# Designing an antibody against a BrnT family toxin

How can an antibody hold a surface crowded with positive charge? The site on this BrnT family toxin from Marispirochaeta is largely helical and rich in lysine and arginine. Their charged tips need water or polar partners, while their long hydrocarbon stems suit nonpolar neighbors. All structures and binding effects described here are computed, not measured.

Target sequence: MEIIWDSKKNRANLKKHGISFEEASDLFKAPNGLILELYDFEHSIEEDRIISIGPILRGTIVVVSVERDDGNTISIISARFATKKEQTLYSEEIARISHE

Starting antibody Fv: VH: EVQLVQSGAEVKKPGSSVKVSCKASGYTFNSYSINWVRQAPGQGLEWMGEIILKHDMTFYAQKFQGRVTITADKSTSTAYMELSSLRSEDTAVYYCAREVKVGRDIYTMDYWGQGTTVTVSS VL: DIQMTQSPSSLSASVGDRVTITCRISENINIALAWYQQKPGKAPKLLIYAASNLADGVPSRFSGSGSGTDFTLTISSLQPEDFATYYCQHGDKALTTFGQGTKLEIK

The two are predicted to dock like this:
């Protein structure tokens, strides 16, 4: 599996959110915890858009990506740190899954 | 006072590389981005890339991807731009410039180095 | 890609004239536009940022206006030291782009 991105989007994301796509890609590479994936039905017209929530070293992040090349390639569109509400929802869902 | 002082003029042969330095003073080096812009004789300004020192990240214009490398030495407050596989059309004045955020999603270059002339000839 | 087009490419004017230079951009960039002055053999100097704000030390005869796709640099009363090339520039979090330049010759 390959992880790619647009350099202009990466630059914009770093300046806007303080996180590079290089750092955000650690979400998919490191076995640090569970990743919650949501399919973005409203934006998945031509390509499958996926919202991934999970941990990297600096905290919990939210990554928007698309799958390409029959699922062999992930293209990162945006990444940001999760809000306090999102962190709570993530923790609650992980706890629910862990109980069964 | 903010100053950007660049290395001296260079004459290079096709196929070689050049490394231009840009020493910053008068401000907190790590808090700002340094951009590299070139200008061929009689031509306009062309953005080459930048280093975002706060995050240790570099970005390059597509035209120069693979030939340009931008680095910095934080201990000497010096940025570097190296251009490889030089051609005659790389003959230009090369500038470094400090980027500043002047509004929401608005960036400009408020201080410039004096320029470094690079001449590529057989 | 953003296209930035300056008009005119060059002009000659007399001391005391009002000079207007335009920059047209292929997309709406709100007010994210700067103007630079470059004299022969010198680095560019910031004149105007965020469409209309004078940079420190820039004479009040320089002004900028516009928003969206059409921007103007005006010199209200041309001085001999205003002989230069003028560049518009767009910079946001994603892009850094320059116009092709306008050469102003004092006649």
């Amino acid at each position: 599996m390959e992880i790619i991105w647009d350099s202009k989007k990466n630059r914009a994301n770093l300046k806007k959110h303080g996180i590079s796509f290089e750092e955000a890609s650690d979400l998919f590479k490191a076995p640090n915890g569970l990743i919650l994936e949501l399919y973005d039905f409203e934006h998945s017209i031509e390509e499958d858009r996926i919202i991934s929530i999970g941990p990297i070293l600096r905290g919990t992040i939210v990554v928007v990506s698309v799958e390409r090349d029959d699922g062999n390639t992930i293209s990162i569109i945006s990444a940001r740190f999760a809000t306090k509400k999102e962190q709570t929802l993530y923790s609650e869902e992980i706890a629910r899954i862990s109980h069964e | 006072e903010v100053q950007l002082v660049q290395s001296g003029a260079e004459v290079k042969k096709p196929g070689s590389s050049v490394k231009v330095s840009c020493k910053a003073s008068g401000y907190t080096f790590n808090s700002y981005s340094i951009n590299w812009v070139r200008q061929a004789p009689g031509q306009g300004l062309e953005w080459m890339g930048e280093i975002i020192l706060k995050h240790d990240m570099t970005f390059y214009a597509q035209k120069f991807q693979g030939r340009v490398t931008i680095t910095a030495d934080k201990s000497t407050s010096t940025a570097y731009m190296e251009l490889s596989s030089l051609r005659s059309e790389d003959t230009a004045v090369y500038y470094c410039a400090r980027e500043v955020k002047v509004g929401r999603d608005i960036y400009t270059m408020d201080y410039w180095g004096q320029g470094t002339t690079v001449t590529v000839s057989s | 890609d953003i296209q930035m087009t300056q008009s005119p490419s060059s002009l000659s004017a007399s001391v005391g004239d009002r000079v207007t230079i335009t920059c047209r951009i292929s997309e709406n960039i709100n007010i994210a536009l700067a103007w630079y002055q470059q004299k022969p053999g010198k680095a560019p100097k910031l004149l105007i940022y965020a469409a209309s704000n004078l940079a420190d030390g820039v004479p009040s005869r320089f002004s900028g206006s516009g928003s969206g796709t059409d921007f103007t640099l005006t010199i209200s009363s041309l001085q001999p030291e205003d002989f230069a090339t003028y560049y518009c520039q767009h910079g946001d979090k994603a892009l850094t782009t320059f116009g092709q330049g306008t050469k102003l010759e004092i006649k």

Antibody residues carry H: for the heavy chain or L: for the light chain, and residues without a prefix belong to the target. Numbering runs sequentially along each chain and follows no antibody scheme. Each round modifies the best design so far, called the template.

1. This round combines H:H55->W, H:F59->H and L:K93->M. In CDR-H2, H:H55 rests against L14 and G18, and H:F59 against N10, R11 and L14. In CDR-L3, L:K93 meets A12, K15 and K16. Might this variant be expected to bind more poorly? Result: Yes, much poorer binding is expected, and the starting design remains the template. No reliable bound structure emerges, and the loss cannot be assigned to any one substitution.

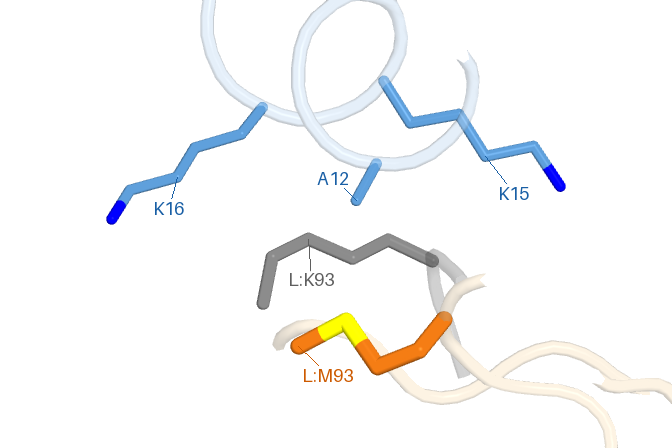
L:K93->M near A12, K15 and K16, overlaid on the template's pose, with the old side chain gray, the new one orange and target residues blue. These views use one predicted model apiece and draw its polar contacts as dashes; the text follows the consensus of the predictions, so the two can differ.

2. L:L95->K replaces a CDR-L3 leucine that lies against K8. How should this variant bind compared with the template? Result: It is predicted to bind far more weakly and is set aside. Its placement is uncertain, but a positive charge beside K8, on an already basic helix, probably brings repulsion.

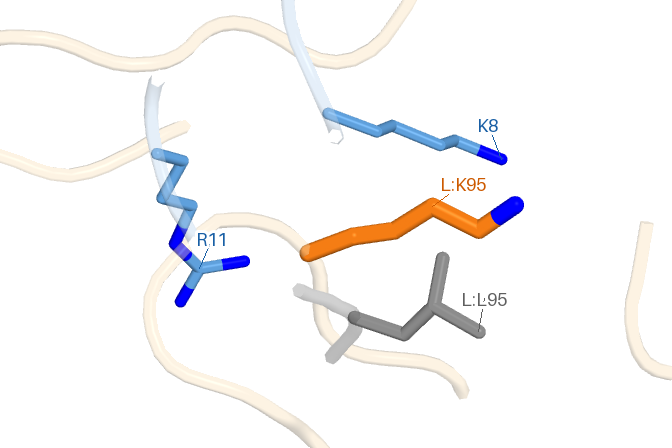
L:L95->K near K8 and R11, overlaid on the template's pose.

3. H:I52->P changes a CDR-H2 isoleucine in contact with K15. Is this variant predicted to be the better binder? Result: No, it is predicted to be far worse, with no dependable binding geometry, so isoleucine stays. Proline restricts the backbone and lacks an amide hydrogen, so it may distort the loop as well as remove support for K15.

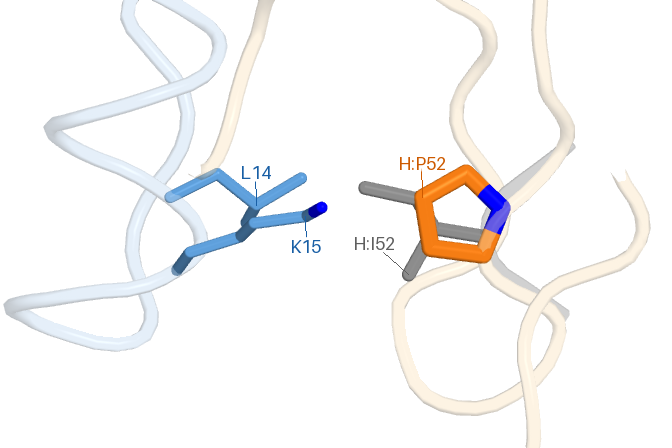
H:I52->P near L14 and K15, overlaid on the template's pose.

4. H:I52->F puts an aromatic ring at the same position beside K15. Might this variant be expected to bind more poorly? Result: Yes, poorer binding is expected, though the loss is smaller than with proline. The template stands. The new contacts are uncertain, but phenylalanine may preserve some nonpolar character while fitting less well than the compact, branched isoleucine.

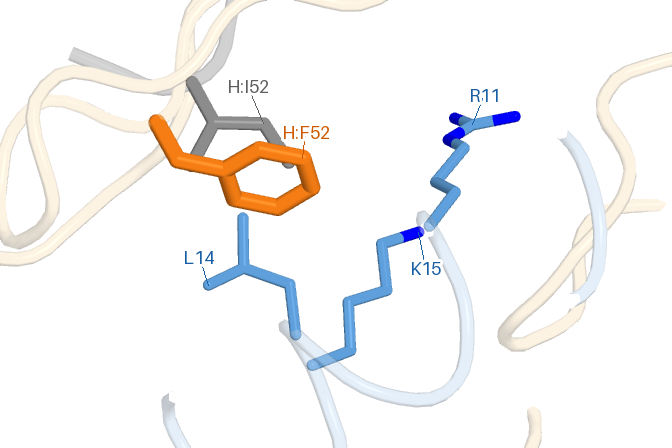
H:I52->F with R11, L14 and K15.

5. H:Y107->N replaces the CDR-H3 tyrosine that leans on K15. How should this variant bind compared with the template? Result: It is predicted to bind much more weakly, and tyrosine is retained. No trustworthy complex is obtained. An aromatic ring offers a broad face to a lysine, which the short, polar asparagine probably cannot match.

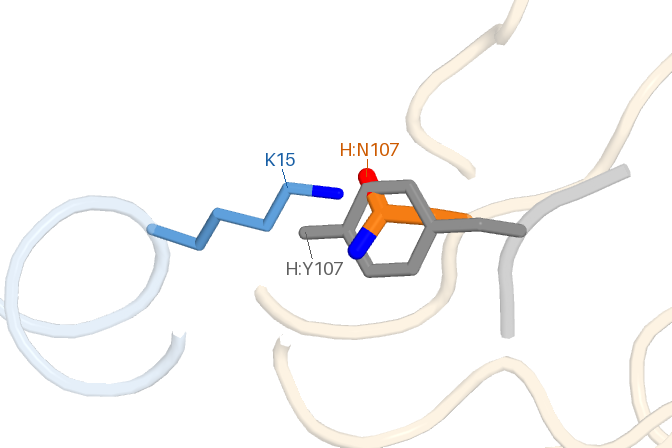
H:Y107->N beside K15.

6. L:L95->G removes the leucine side chain that touches K8. Is this variant predicted to be the better binder? Result: No, it is predicted to be far worse and is dropped. With no reliable structure to inspect, a reasonable inference is that glycine leaves K8 unsupported and may loosen this part of CDR-L3.

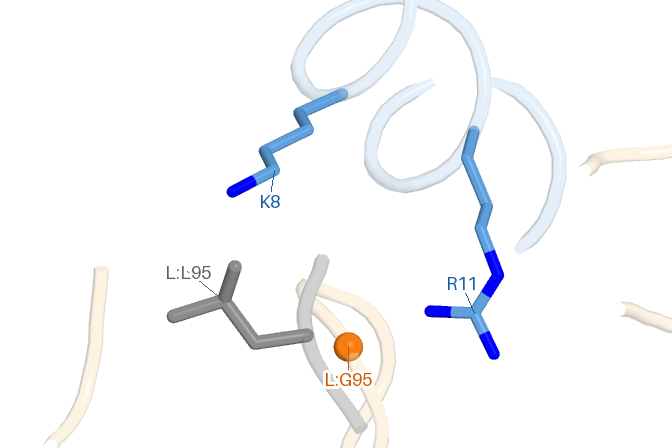
L:L95->G with K8 and R11.

7. H:H55->I, H:F59->Y and H:Y107->I are made together. The histidine contacts L14 and G18, the phenylalanine covers N10, R11 and L14, and the tyrosine meets K15. Might this variant be expected to bind more poorly? Result: Yes, much poorer binding is expected, and none of the three is kept. The antibody cannot be placed with confidence. Losing either ring could matter, as could the added hydroxyl at H:59, but their effects are not separated.

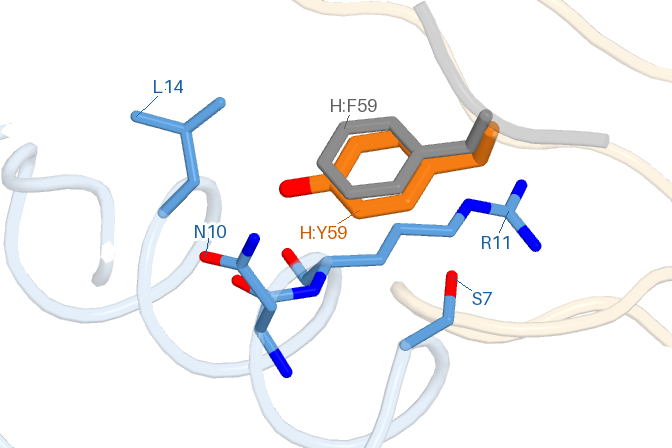
H:F59->Y near S7, N10, R11 and L14, overlaid on the template's pose.

8. H:F59->I alone exchanges the ring over N10, R11 and L14 for a branched aliphatic group. How should this variant bind compared with the template? Result: Its predicted binding is far weaker and its orientation unclear, so phenylalanine stays. Isoleucine is also hydrophobic, which suggests that the ring's reach or flat shape matters for spanning this face of the helix.

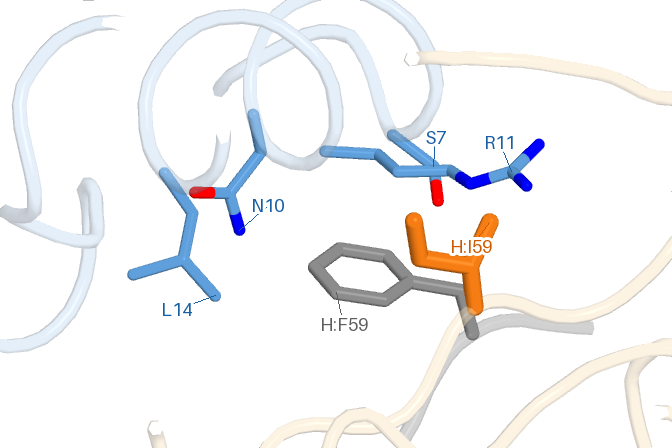
H:F59->I near S7, N10, R11 and L14, overlaid on the template's pose.

9. H:Y107->K puts lysine in place of the tyrosine against K15. Is this variant predicted to be the better binder? Result: No, it is predicted to be far worse, and the template is unchanged. No convincing complex forms in the prediction. As with asparagine, the missing ring is a likely cause, perhaps compounded by repulsion from K15.

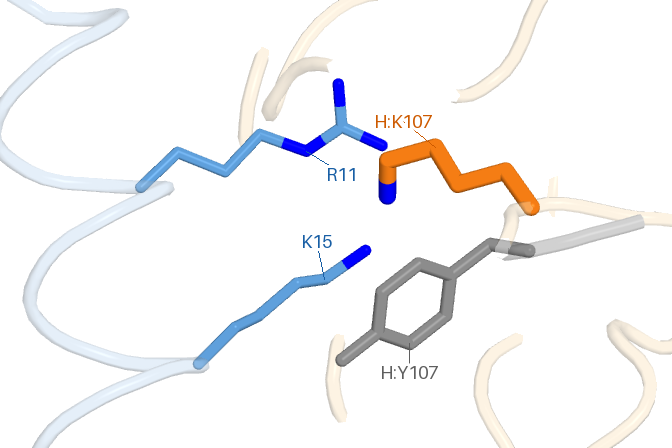
H:Y107->K near R11 and K15, overlaid on the template's pose.

10. H:F59->L places leucine where phenylalanine meets N10, R11 and L14. Might this variant be expected to bind more poorly? Result: Yes, a large loss is expected, and leucine is not adopted. Its contacts cannot be read reliably. Leucine branches at the same carbon as phenylalanine yet fares badly like isoleucine, strengthening the inference that this position needs a flat aromatic surface.

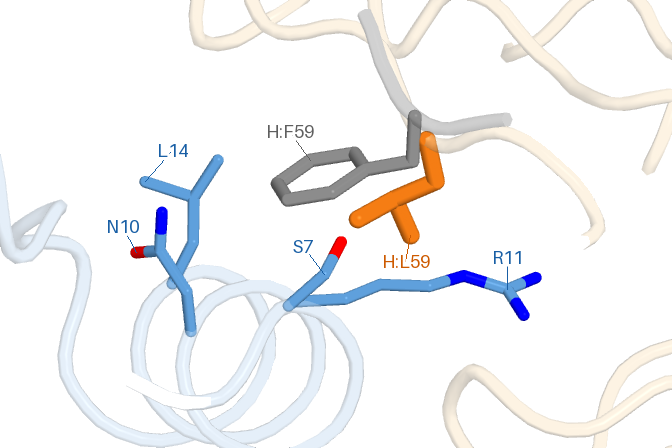
H:F59->L near S7, N10, R11 and L14, overlaid on the template's pose.

11. L:A94->G removes a methyl group from a CDR-L3 residue whose backbone hydrogen-bonds to R11. How should this variant bind compared with the template? Result: It is predicted to bind more tightly and becomes the template. The backbone bond survives, while neighboring L:K93 loses its close contact with A12, K15 and K16. These contacts do not explain the gain, although glycine may let the loop hold R11 with less strain.

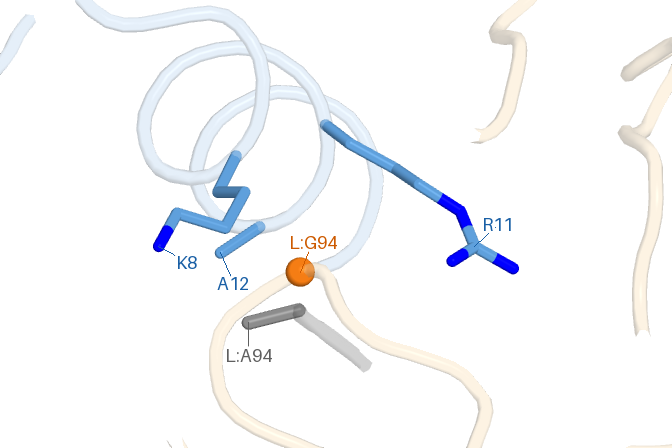
L:A94->G with K8, R11 and A12.

12. H:N35->Y enlarges a CDR-H1 residue that only grazes R11. Is this variant predicted to be the better binder? Result: No, it is predicted to be worse, so asparagine stays. Tyrosine hydrogen-bonds to R11 and K15, and H:D105 gains a salt bridge to K16. However, H:E99 loses its salt bridge to R11, H:M57 parts from S20, and L:L95 parts from K8. The larger side chain may shift the helix, costing more than the new bonds repay.

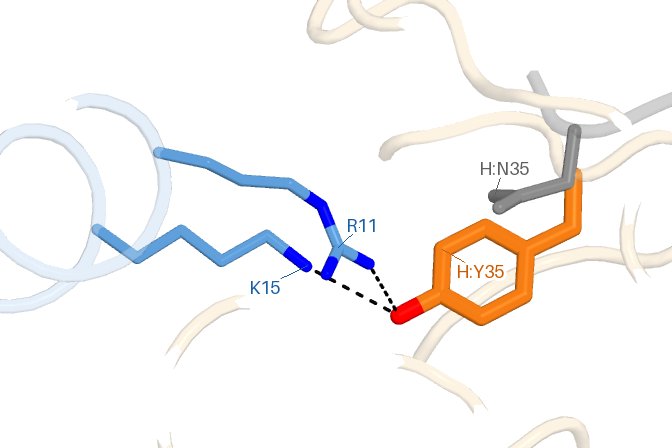
H:N35->Y with R11 and K15.

13. H:F59->I is now made on the template carrying L:G94, again replacing the ring against N10, R11 and L14. Might this variant be expected to bind more poorly? Result: Yes, much poorer binding is expected, with no settled geometry, and the substitution is discarded. The altered light-chain loop apparently does not relieve the need for this ring.

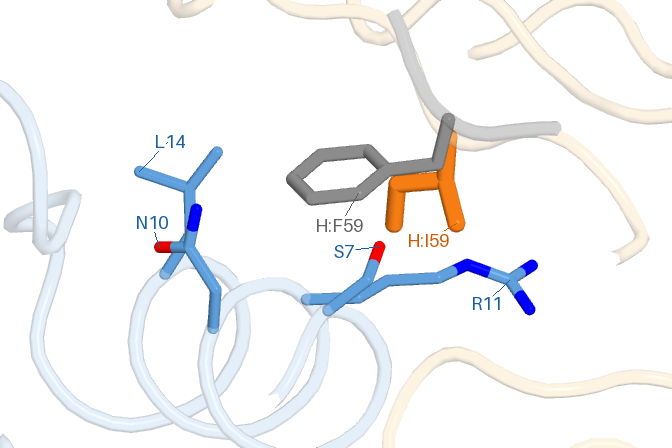
H:F59->I near S7, N10, R11 and L14, overlaid on the template's pose.

14. This round combines H:E50->A, H:F59->D and H:D105->Q. H:E50 in CDR-H2 forms salt bridges with R11 and K15, H:F59 covers N10, R11 and L14, and H:D105 in CDR-H3 brushes K16. How should this variant bind compared with the template? Result: It is predicted to bind far more weakly, lacks a credible bound arrangement and is not kept. No single cause is isolated, but an aspartate at H:59 seems unable to make up for removing both the ring and a well-placed glutamate.

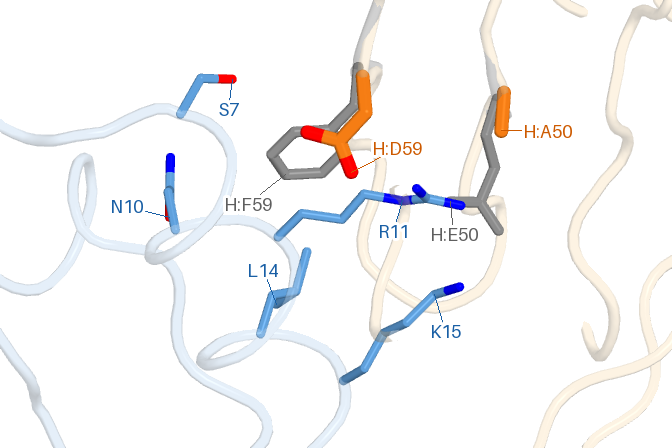
H:F59->D and H:E50->A near S7, N10, R11, L14 and K15, overlaid on the template's pose.

15. L:L95->Q exchanges the leucine against K8 for a neutral amide side chain. Is this variant predicted to be the better binder? Result: Yes, it is predicted to be better and becomes the template. Glutamine keeps the contact with K8, and H:I52 now also reaches L14. Glutamine may suit K8 because it supplies the bulk that glycine lacks and a polar tip without lysine's charge, although those two were tried on the earlier template.

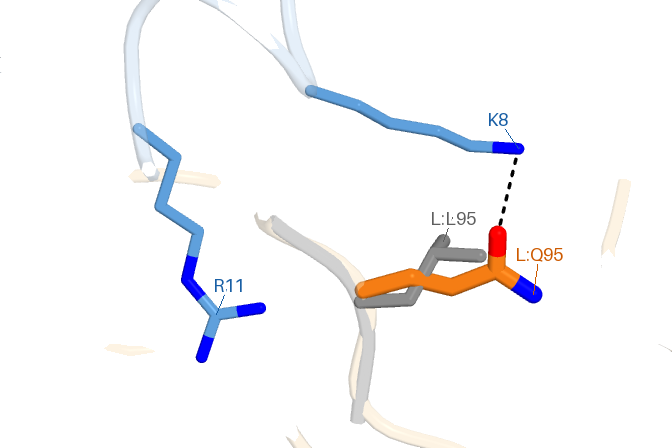
L:L95->Q with K8 and R11.

16. H:I52->W, H:Y107->E and L:G94->Y are made together. H:I52 touches L14 and K15, H:Y107 lies against K15 and hydrogen-bonds to its backbone, and the backbone of L:G94 bonds to R11. Might this variant be expected to bind more poorly? Result: Yes, far poorer binding is expected, and the template stands. The bound structure is unresolved. Crowding by either new ring and loss of the tyrosine at H:107 are plausible causes that this round cannot tell apart.

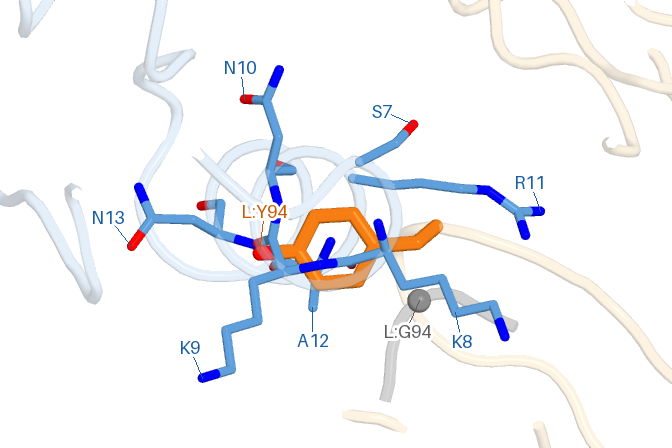
L:G94->Y near target residues S7 through N13, overlaid on the template's pose.

17. This round combines L:I31->N, L:L33->V and L:K93->L. The first two positions, in CDR-L1, make no lasting target contact, and L:K93 now only skims K8 and A12. How should this variant bind compared with the template? Result: It is predicted to bind more tightly, and all three substitutions enter the template. L:L93 settles against A12, K15 and K16, H:M57 gains contact with E22, and the CDR-L1 pair still has no steady partner on the target. Leucine plausibly covers the lysine stems without repelling their tips, but indirect help from CDR-L1 cannot be excluded.

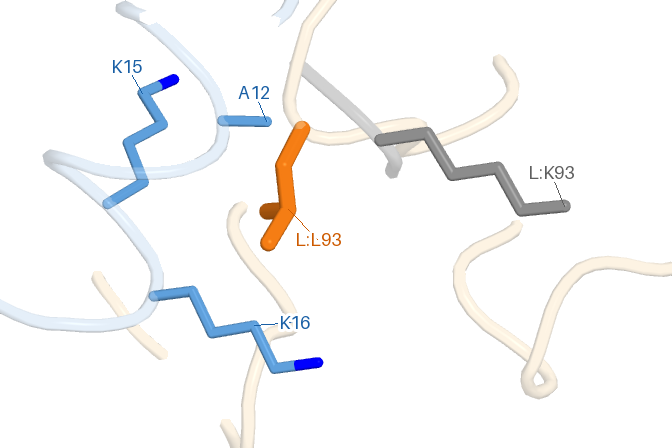
L:K93->L near A12, K15 and K16, with the earlier binder overlaid on the variant's pose.

18. L:G94->S adds a small polar side chain where the backbone bonds to R11. Is this variant predicted to be the better binder? Result: No, it is predicted to be worse, so glycine stays. Serine keeps that bond and touches K8. H:E99 gains a salt bridge to R11, H:D105 trades packing against K16 for a salt bridge, and the backbones of L:L93 and A12 form a hydrogen bond. Meanwhile, framework residue H:W47 loses contact with R11, and H:Y107 loses its bond to the K15 backbone. Since alanine also trails glycine, even a small side chain here may disturb how the helix sits.

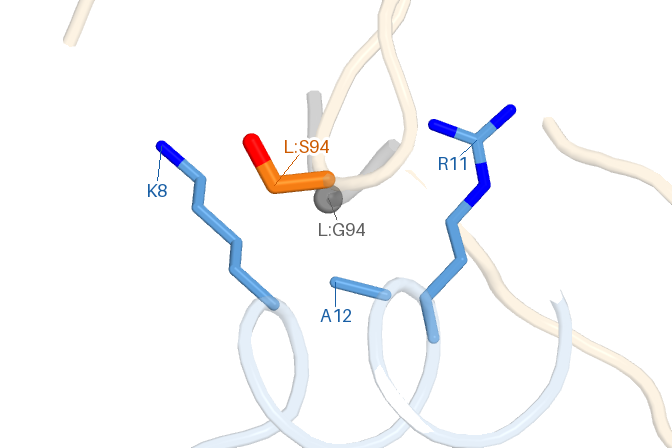
L:G94->S with K8, R11 and A12.

The best design overall comes from round 17 and carries L:I31->N, L:L33->V, L:K93->L, L:A94->G and L:L95->Q. It is predicted to bind far better than the starting design, with moderate confidence in the modelled interface.

Final sequence: VH: EVQLVQSGAEVKKPGSSVKVSCKASGYTFNSYSINWVRQAPGQGLEWMGEIILKHDMTFYAQKFQGRVTITADKSTSTAYMELSSLRSEDTAVYYCAREVKVGRDIYTMDYWGQGTTVTVSS VL: DIQMTQSPSSLSASVGDRVTITCRISENINNAVAWYQQKPGKAPKLLIYAASNLADGVPSRFSGSGSGTDFTLTISSLQPEDFATYYCQHGDLGQTTFGQGTKLEIK

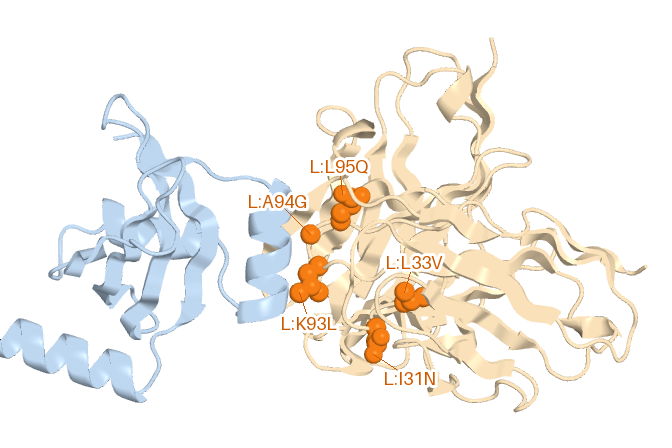
The final complex, with the target pale blue, the binder pale orange and side chains that differ from the start as orange spheres.

What does this target want from a binder? The predictions favor precisely placed partners for its charges. H:E50 pairs with R11 and K15, H:E99 with K15, and framework residue L:D1 with K8. R11 also rests against H:W47 and hydrogen-bonds to L:T96 and the L:G94 backbone. Most of these roles are read from the modelled structure and are not tested singly.

Around those charges, the predictions favor closely fitted surfaces: phenylalanine at H:59 across N10, R11 and L14, with isoleucine at H:52 and tyrosine at H:107 against K15. H:H55 and H:M57 cover L14 and the adjoining loop. In CDR-L3, the preferred residues are glycine at L:94 and glutamine at L:95, which hydrogen-bonds to K8 in the final model. Leucine at L:93 is supported only as part of a combination.

The predictions argue against lysine at L:95 or H:107, aliphatic replacements at H:59, proline or a bulky ring at H:52, and tyrosine at H:35. They also disfavor stripping L:95 to glycine, shrinking H:107 to asparagine or giving L:94 a side chain. Extra polar bonds are not expected to help when they unsettle the surrounding fit.